# Reading a nanobody's interface with a Terrilactibacillus protein

The surface this nanobody covers is a stretch of helix, a short loop and a neighbouring strand, where acidic side chains mingle with a tyrosine, a methionine and an isoleucine. It belongs to a Terrilactibacillus protein annotated as "group-specific protein", possibly to just one domain of it.

Target sequence: MIDPTMFDNLKVVLEGIIYDFEMDDRLTILDRTDSIDLAKLNKSYIIDFKRLRGKTSVTLSMTSDLHTLATELLEEDMTDLACQFQLTFHTPIKNPKTDCEALLFIINKHWRQFHPTITQRISYIYPGHHHYSNAIQLKFEDGLTEAEIDDLHSLMTIIVETLNSIDLIFK

Starting nanobody: DVQLQASGGGSVQAGGSLRLSCVASQNNVFNDSPGWYRQVPGSQRERVALIYRERTKYAGSVEGRFTISRDNAKNSIYLQMNNLKPEDSAVYYCRAIYNKLYWGQGTQVTVSS

Predicted starting complex, target first:
């Protein structure tokens, strides 16, 4: 029997919470990818979801690279090692300057205490007119370790509250 | 790649019953949160029933009339639909979450008054 890694334990708990939220009508799952990148030997867990009737979606991404996996499997010191964790919110916008500032305010309201690096990428499909979309990426330098397992439910709650706040602005 | 084959649709009068089946091409496809969804043309796909572990969840409009079940030995999920109403008419899709999210091709249910 092979003991599960930090990545595997975090994934099982997080995904269980996500399925419970879906069973409670707090979200609907749009896509899921559980994969290994053979070139880089990374494990990745990616899940997309939205509020049941919302327009905003979020991509939750957790990755464990070869160094972290090798360190754990060799039972070496895991101090300062974590799974990479990021969120990307996807929402349509109409006025990039005004809407991106409003979105940054909302993101900071929910996430400032976690000190994420926030990047907004605005795009449109040419030749579309004034139909922009915003991909709002939150990167968390500290990542996730098993120390945060008891916090994952609160994390999911904040994600769903963020989806709701964004959806309310652009109704 | 995984294929989901949905079947069991058809035409029935109001008050009747149908049983939908969805068979996966591989083992263990329905271990996580499989479900049934439905769609009327021009509308979003609506969640009908889900299973997660020992829990089941139904849309309010079908609760008490529909029952979802899973048979892992046959790589199948089912939807028993009783006391059907005209508003239940739709294309029904099964969903599986495995290495990614999979949908069946759909099976038409038509309920006449």
């Amino acid at each position: 029997m092979i003991d599960p890694t930090m990545f595997d334990n975090l994934k099982v708990v997080l995904e269980g919470i996500i399925y419970d939220f879906e069973m409670d009508d707090r979200l609907t799952i749009l896509d899921r990818t559980d994969s290994i990148d053979l070139a880089k030997l990374n494990k990745s867990y990616i899940i997309d979801f939205k509020r049941l009737r919302g327009k905003t979606s979020v991509t939750l991404s957790m990755t464990s690279d070869l160094h972290t996996l090798a360190t754990e499997l060799l039972e070496e010191d895991m101090t300062d090692l974590a799974c990479q964790f990021q969120l990307t919110f996807h929402t349509p916008i109409k006025n990039p300057k005004t809407d991106c500032e409003a979105l940054l305010f909302i993101i900071n309201k929910h996430w400032r205490q976690f000190h994420p690096t926030i990047t907004q990428r605005i795009s449109y499909i040419y030749p579309g007119h004034h139909h922009y979309s915003n991909a709002i990426q939150l990167k968390f330098e500290d990542g996730l370790t098993e120390a945060e397992i008891d916090d994952l439910h609160s994390l999911m709650t904040i994600i769903v509250e963020t989806l709701n706040s964004i959806d309310l602005i652009f109704k | 790649d995984v294929q989901l084959q949905a079947s069991g649709g058809g035409s029935v009068q109001a008050g009747g019953s149908l049983r939908l089946s969805c068979v996966a091409s591989q083992n263990n496809v329905f271990n996580d949160s499989p479900g049934w969804y439905r769609q009327v043309p021009g509308s979003q796909r609506e969640r009908v029933a889900l299973i997660y572990r020992e829990r089941t969840k139904y849309a309010g409009s079908v609760e008490g009339r529909f029952t979802i079940s899973r048979d892992n030995a046959k790589n199948s999920i089912y939807l028993q639909m009783n006391n059907l109403k005209p508003e239940d008419s739709a294309v029904y899709y099964c969903r599986a979450i495995y290495n990614k999210l999979y949908w069946g091709q759909g099976t038409q249910v038509t309920v006449s008054s």

All structures and binding outcomes here are computed, not measured. Residues are numbered sequentially along each chain, rather than by an antibody scheme. Each mutant changes one binder residue and is compared with the reference, the best design so far.

## 1. Arginine 55 to phenylalanine

Suppose you can only afford mutants that improve binding. Does arginine 55 to phenylalanine qualify? It doesn't; predicted binding falls sharply.

In the reference, this CDR2 arginine forms salt bridges with the target's Asp20 and Asp24 and rests against Met23. The mutant cannot be placed reliably on the target. A phenyl ring might suit methionine, but it cannot pair with aspartates, which probably explains the loss.

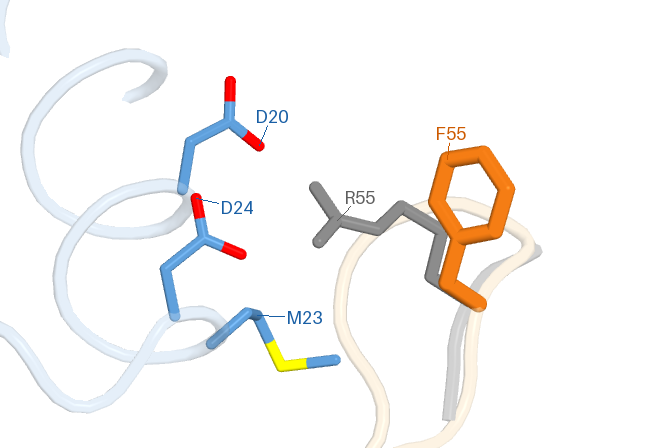
Arginine 55 to phenylalanine, overlaid on the reference pose, with the old side chain gray, the new one orange and the target's Asp20, Met23 and Asp24 blue. In every panel, a dashed line is a polar contact in that particular model; some don't hold up in repeat predictions, and the text doesn't count them.

## 2. Arginine 95 to lysine

Would arginine 95 to lysine make the binder better? Probably not; it looks far worse.

Arg95, in CDR3, makes a salt bridge with the target's Glu22. Lysine keeps the charge, yet no dependable binding pose emerges. Arginine's longer reach and flat tip, which can donate several hydrogen bonds, may be what this glutamate needs.

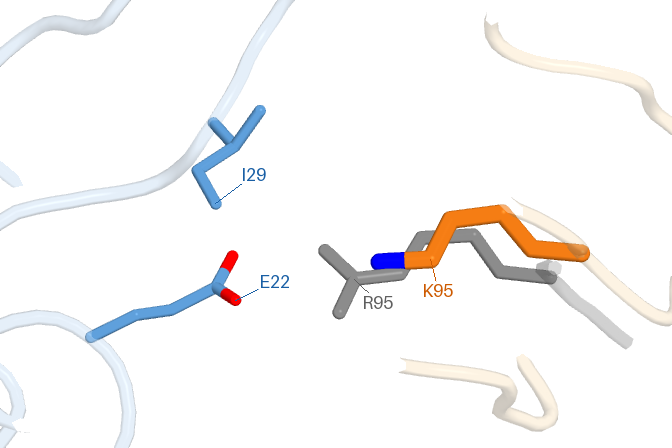
Arginine 95 to lysine, beside the target's Glu22 and Ile29.

## 3. Arginine 95 to aspartate

Pick the word for predicted binding after changing arginine 95 to aspartate: stronger or weaker? Weaker, by a wide margin.

The mutant's position on the target is uncertain. Aspartate is short and negative, so it cannot preserve the bridge to the target's Glu22 and may repel it instead.

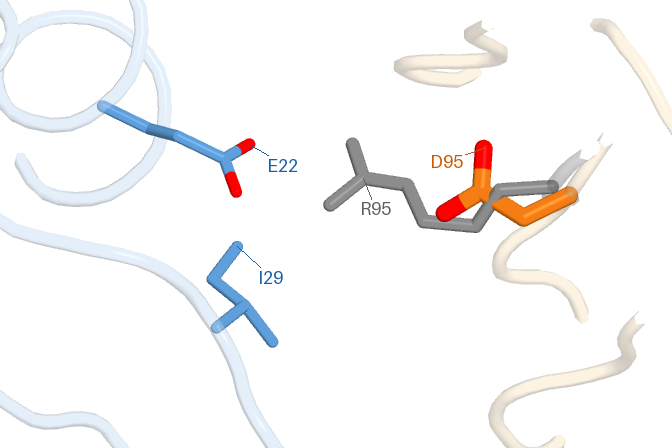
Arginine 95 to aspartate, overlaid on the reference pose near the target's Glu22 and Ile29.

## 4. Tyrosine 52 to arginine

If the reference acquires tyrosine 52 to arginine, which way does predicted binding move? Downward, most likely.

Tyr52, in CDR2, lies against Tyr19 and Met23 on the target's helix, while the mutant has no trustworthy pose. Positive charge looks attractive near an acidic surface, but these immediate neighbours are uncharged and probably prefer a ring.

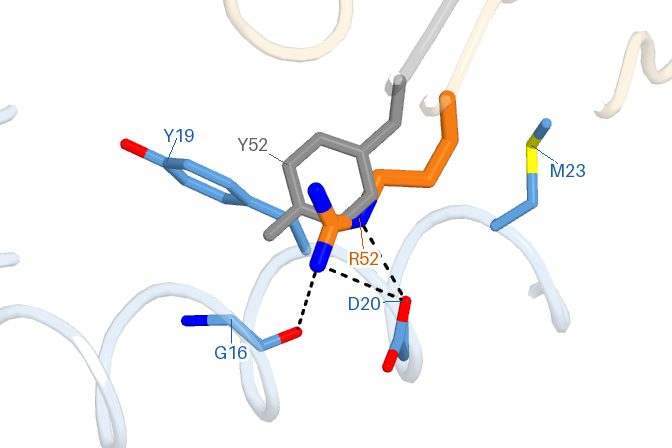
Tyrosine 52 to arginine, with the target's Gly16, Tyr19, Asp20 and Met23.

## 5. Leucine 101 to isoleucine

On a budget reserved for improvements, does leucine 101 to isoleucine qualify? It doesn't; modelled binding goes down.

Leu101, in CDR3, touches Ile29 and Asp31 on the target's strand. Isoleucine keeps both and adds Leu30, so the contacts do not explain the decline. Branching closer to the backbone may fit less comfortably.

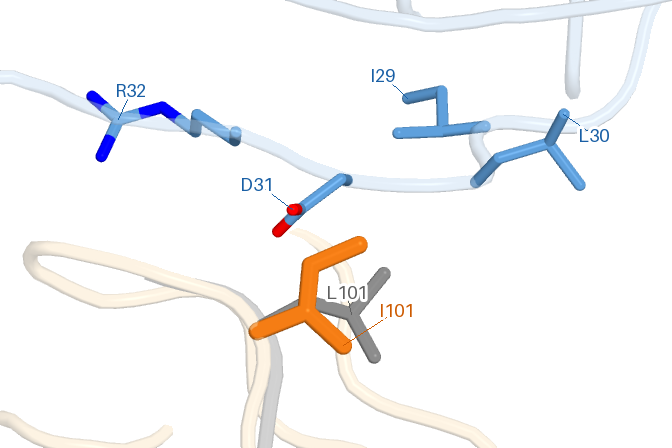
Leucine 101 to isoleucine, along the target's Ile29, Leu30, Asp31 and Arg32.

## 6. Lysine 57 to serine

Would lysine 57 to serine improve the binder? Probably, yes; predicted binding rises, and this mutant becomes the reference.

Lys57, in CDR2, leans on the target's Met23 and forms a salt bridge with Asp25. Serine gives up the bridge, stays against Met23 and hydrogen-bonds to its backbone. A small residue may settle more easily here, and an exposed salt bridge on a flexible lysine is often worth little.

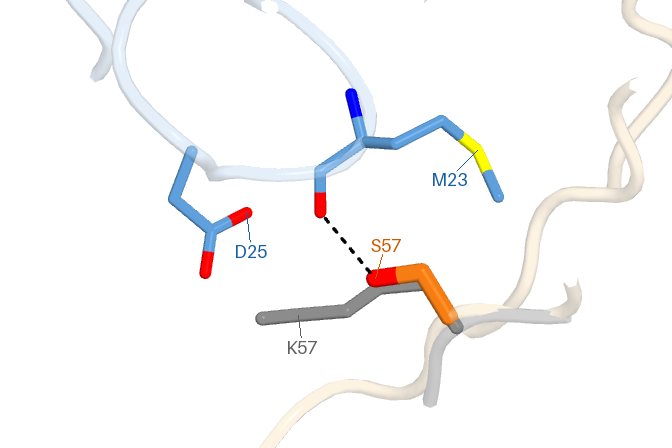
Lysine 57 to serine, near the target's Met23 and Asp25.

## 7. Serine 33 to tyrosine

Is predicted binding stronger or weaker with serine 33 changed to tyrosine? Stronger. The new reference carries both Tyr33 and Ser57.

Ser33, in CDR1, touches only the target's Tyr19. Tyrosine spreads across Tyr19, Glu22 and Met23, and hydrogen-bonds to Glu22 and the backbone of Tyr19. It seems to fill space that serine leaves empty while satisfying polar groups there.

Other binder residues adjust too. Arg47 gains a hydrogen bond to the backbone of the target's Met23, Tyr52 reaches Gly16, and Asn99 makes a backbone hydrogen bond with Arg32. The binder's Asp32 loses touch with Tyr19.

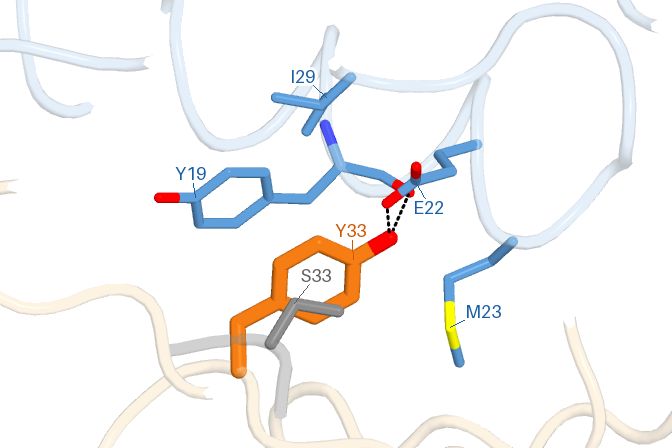
Serine 33 to tyrosine, among the target's Tyr19, Glu22, Met23 and Ile29.

## 8. Tyrosine 33 to tryptophan

Imagine the reference taking on tyrosine 33 to tryptophan: where would binding go? Steeply downward, the prediction says.

Tyrosine's close fit against the target's Tyr19, Glu22 and Met23 gives way to an unresolved pose. Tryptophan is aromatic too, but it lacks the hydroxyl, and its double ring may be too wide.

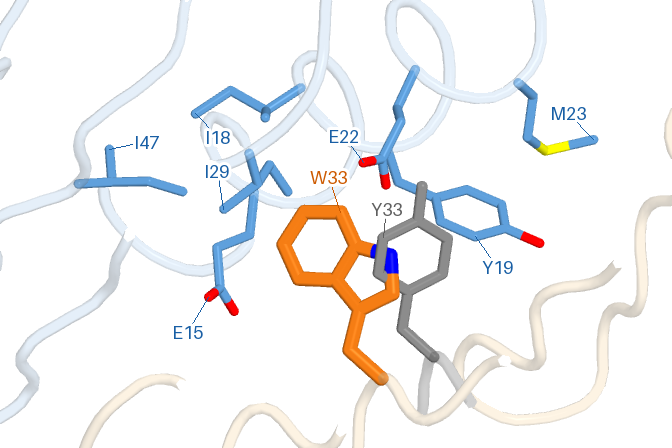
Tyrosine 33 to tryptophan, with target residues including Ile18, Tyr19, Glu22 and Met23.

## 9. Tyrosine 33 to arginine

If only gains earn a place in the budget, does tyrosine 33 to arginine get one? No; computed binding drops a long way.

Arginine could in principle pair with the target's Glu22, but no convincing complex appears. A flexible, charged chain probably cannot replace the ring against Tyr19 and Met23, and it may compete with the binder's Arg95 for the same glutamate.

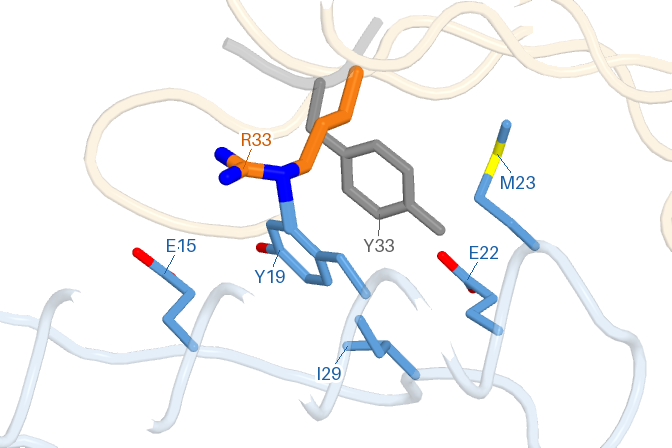
Tyrosine 33 to arginine, near the target's Glu15, Tyr19, Glu22 and Met23.

## 10. Tyrosine 33 to leucine

Would tyrosine 33 to leucine make a better binder? Probably not; it looks worse.

Leucine still touches the target's Tyr19, Glu22 and Met23, but both hydrogen bonds vanish. The binder's Arg47 also loses its bond to the Met23 backbone and Tyr52 leaves Gly16, while the binder's Asp32 returns to Tyr19. Hydrophobic contact apparently supplies only part of what tyrosine offers.

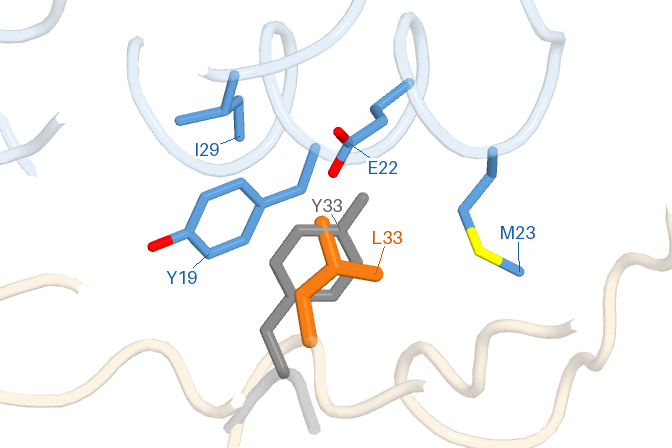
Tyrosine 33 to leucine, among the target's Tyr19, Glu22, Met23 and Ile29.

## 11. Arginine 95 to tyrosine

Choose a word for expected binding with arginine 95 changed to tyrosine: stronger or weaker? Much weaker.

The salt bridge to the target's Glu22 is no longer possible, and the mutant finds no reliable placement. Taken with lysine and aspartate, this suggests that the site needs arginine's charge and geometry together.

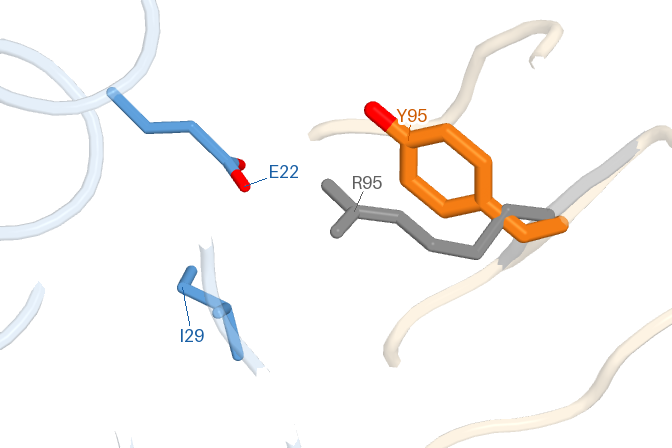
Arginine 95 to tyrosine, overlaid on the reference pose near the target's Glu22 and Ile29.

## 12. Serine 57 to alanine

Were the reference to acquire serine 57 to alanine, which way would predicted binding move? Probably nowhere; it stays about level, and the reference keeps serine.

Alanine remains against the target's Met23 but loses the hydrogen bond to its backbone. That bond therefore seems dispensable, and serine's advantage over lysine more likely comes from shedding a long, charged side chain.

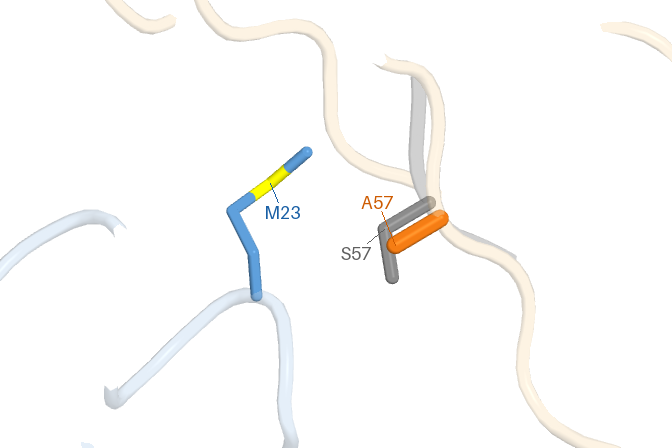
Serine 57 to alanine, beside the target's Met23.

## 13. Tyrosine 52 to arginine, in the new setting

With Tyr33 and Ser57 in place, does tyrosine 52 to arginine merit a budget meant for improvements? It doesn't; predicted binding declines.

This time there is a pose to inspect. Tyrosine covers the target's Gly16, Tyr19 and Met23, whereas arginine keeps only Tyr19 and gains no salt bridge. Glycine leaves a shallow patch on the helix, which a flat ring presumably covers better.

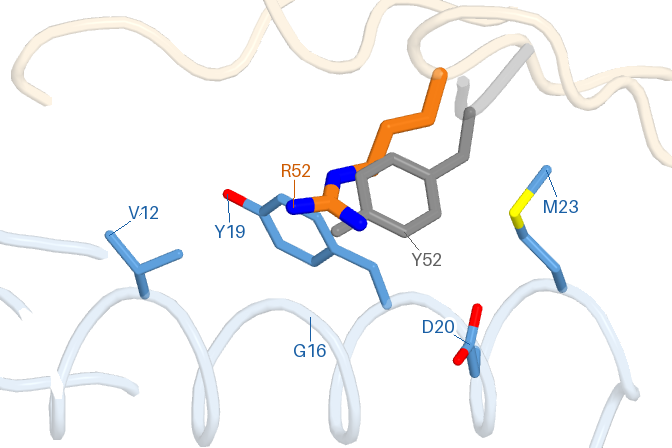
Tyrosine 52 to arginine, with the target's Val12, Gly16, Tyr19, Asp20 and Met23.

## 14. Tyrosine 52 to glutamate

Would tyrosine 52 to glutamate help the binder? Probably not; the prediction is far worse.

The mutant's pose is too uncertain to read. Like arginine, glutamate removes the ring from the target's Gly16, Tyr19 and Met23. It also brings negative charge near Asp20, which may explain the heavier penalty.

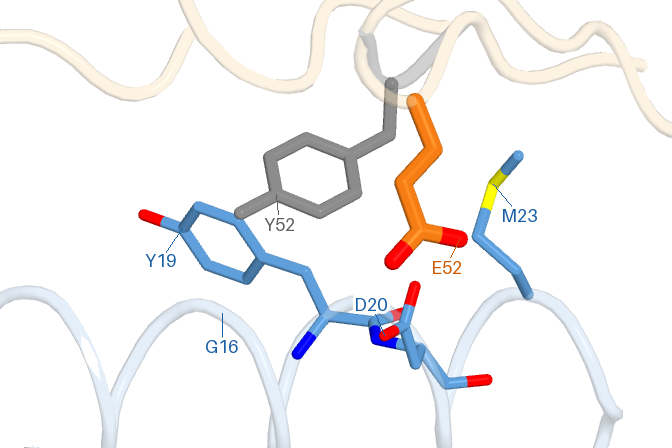
Tyrosine 52 to glutamate, overlaid on the reference pose by the target's Gly16, Tyr19, Asp20 and Met23.

## 15. Arginine 55 to leucine

Stronger or weaker: which describes modelled binding after changing arginine 55 to leucine? Weaker, and greatly so.

In this reference, Arg55 rests on the target's Met23 and bridges to Asp24. Leucine yields no credible pose. As with phenylalanine, a hydrophobic side chain seems unable to make up for the lost charge pairing.

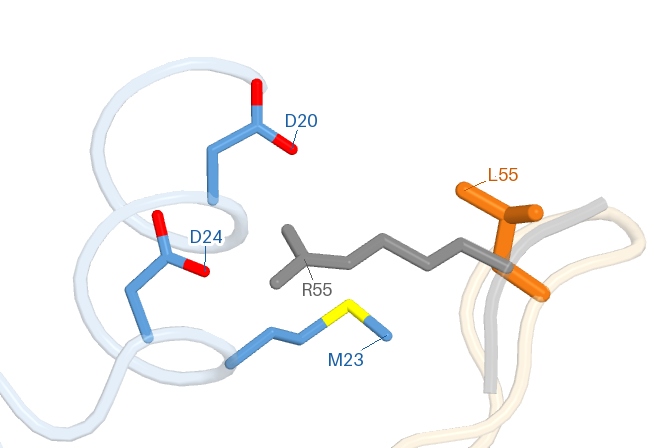
Arginine 55 to leucine, near the target's Asp20, Met23 and Asp24.

## What this target wants

The best design carries lysine 57 to serine and serine 33 to tyrosine. It is predicted to bind far better than the start, although confidence in its interface is only moderate.

Final nanobody: DVQLQASGGGSVQAGGSLRLSCVASQNNVFNDYPGWYRQVPGSQRERVALIYRERTSYAGSVEGRFTISRDNAKNSIYLQMNNLKPEDSAVYYCRAIYNKLYWGQGTQVTVSS

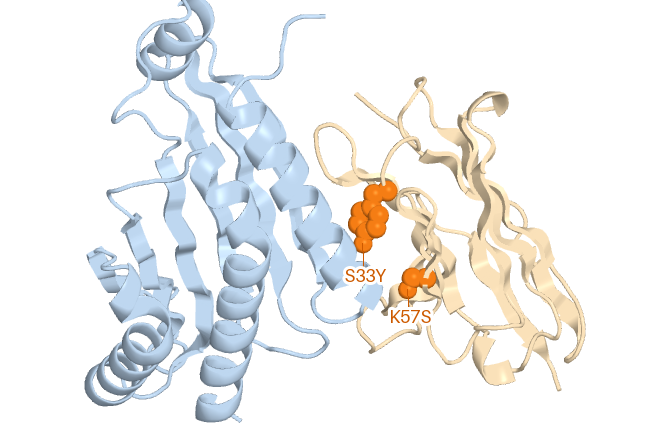
The final complex, with the target pale blue, the binder pale orange and the mutated side chains as orange spheres.

The predictions favor tyrosines at binder positions 33 and 52, covering the target's Tyr19 and Met23, with Tyr33 adding hydrogen bonds. They favor arginines at 95 and 55, paired with the target's Glu22 and Asp24. Position 57 does best small, as serine or alanine, and 101 prefers leucine to isoleucine.

Several unmutated positions complete the modelled interface, though their importance is untested. The binder's Tyr37 hydrogen-bonds to the target's Glu22, Arg47 pairs with Asp25, and Leu50 touches Glu22 and Met23. In CDR3, Ile97 meets the target's Tyr19, Ile29 and Arg32, while Tyr98 and Asn99 make backbone hydrogen bonds along the strand.

The predictions argue against replacing Arg95, even with lysine, making position 55 hydrophobic, charging position 52, or putting tryptophan, arginine or leucine in place of Tyr33. On this acidic surface, they favor positive charge at particular partners, with well-fitted rings over the uncharged patch between them.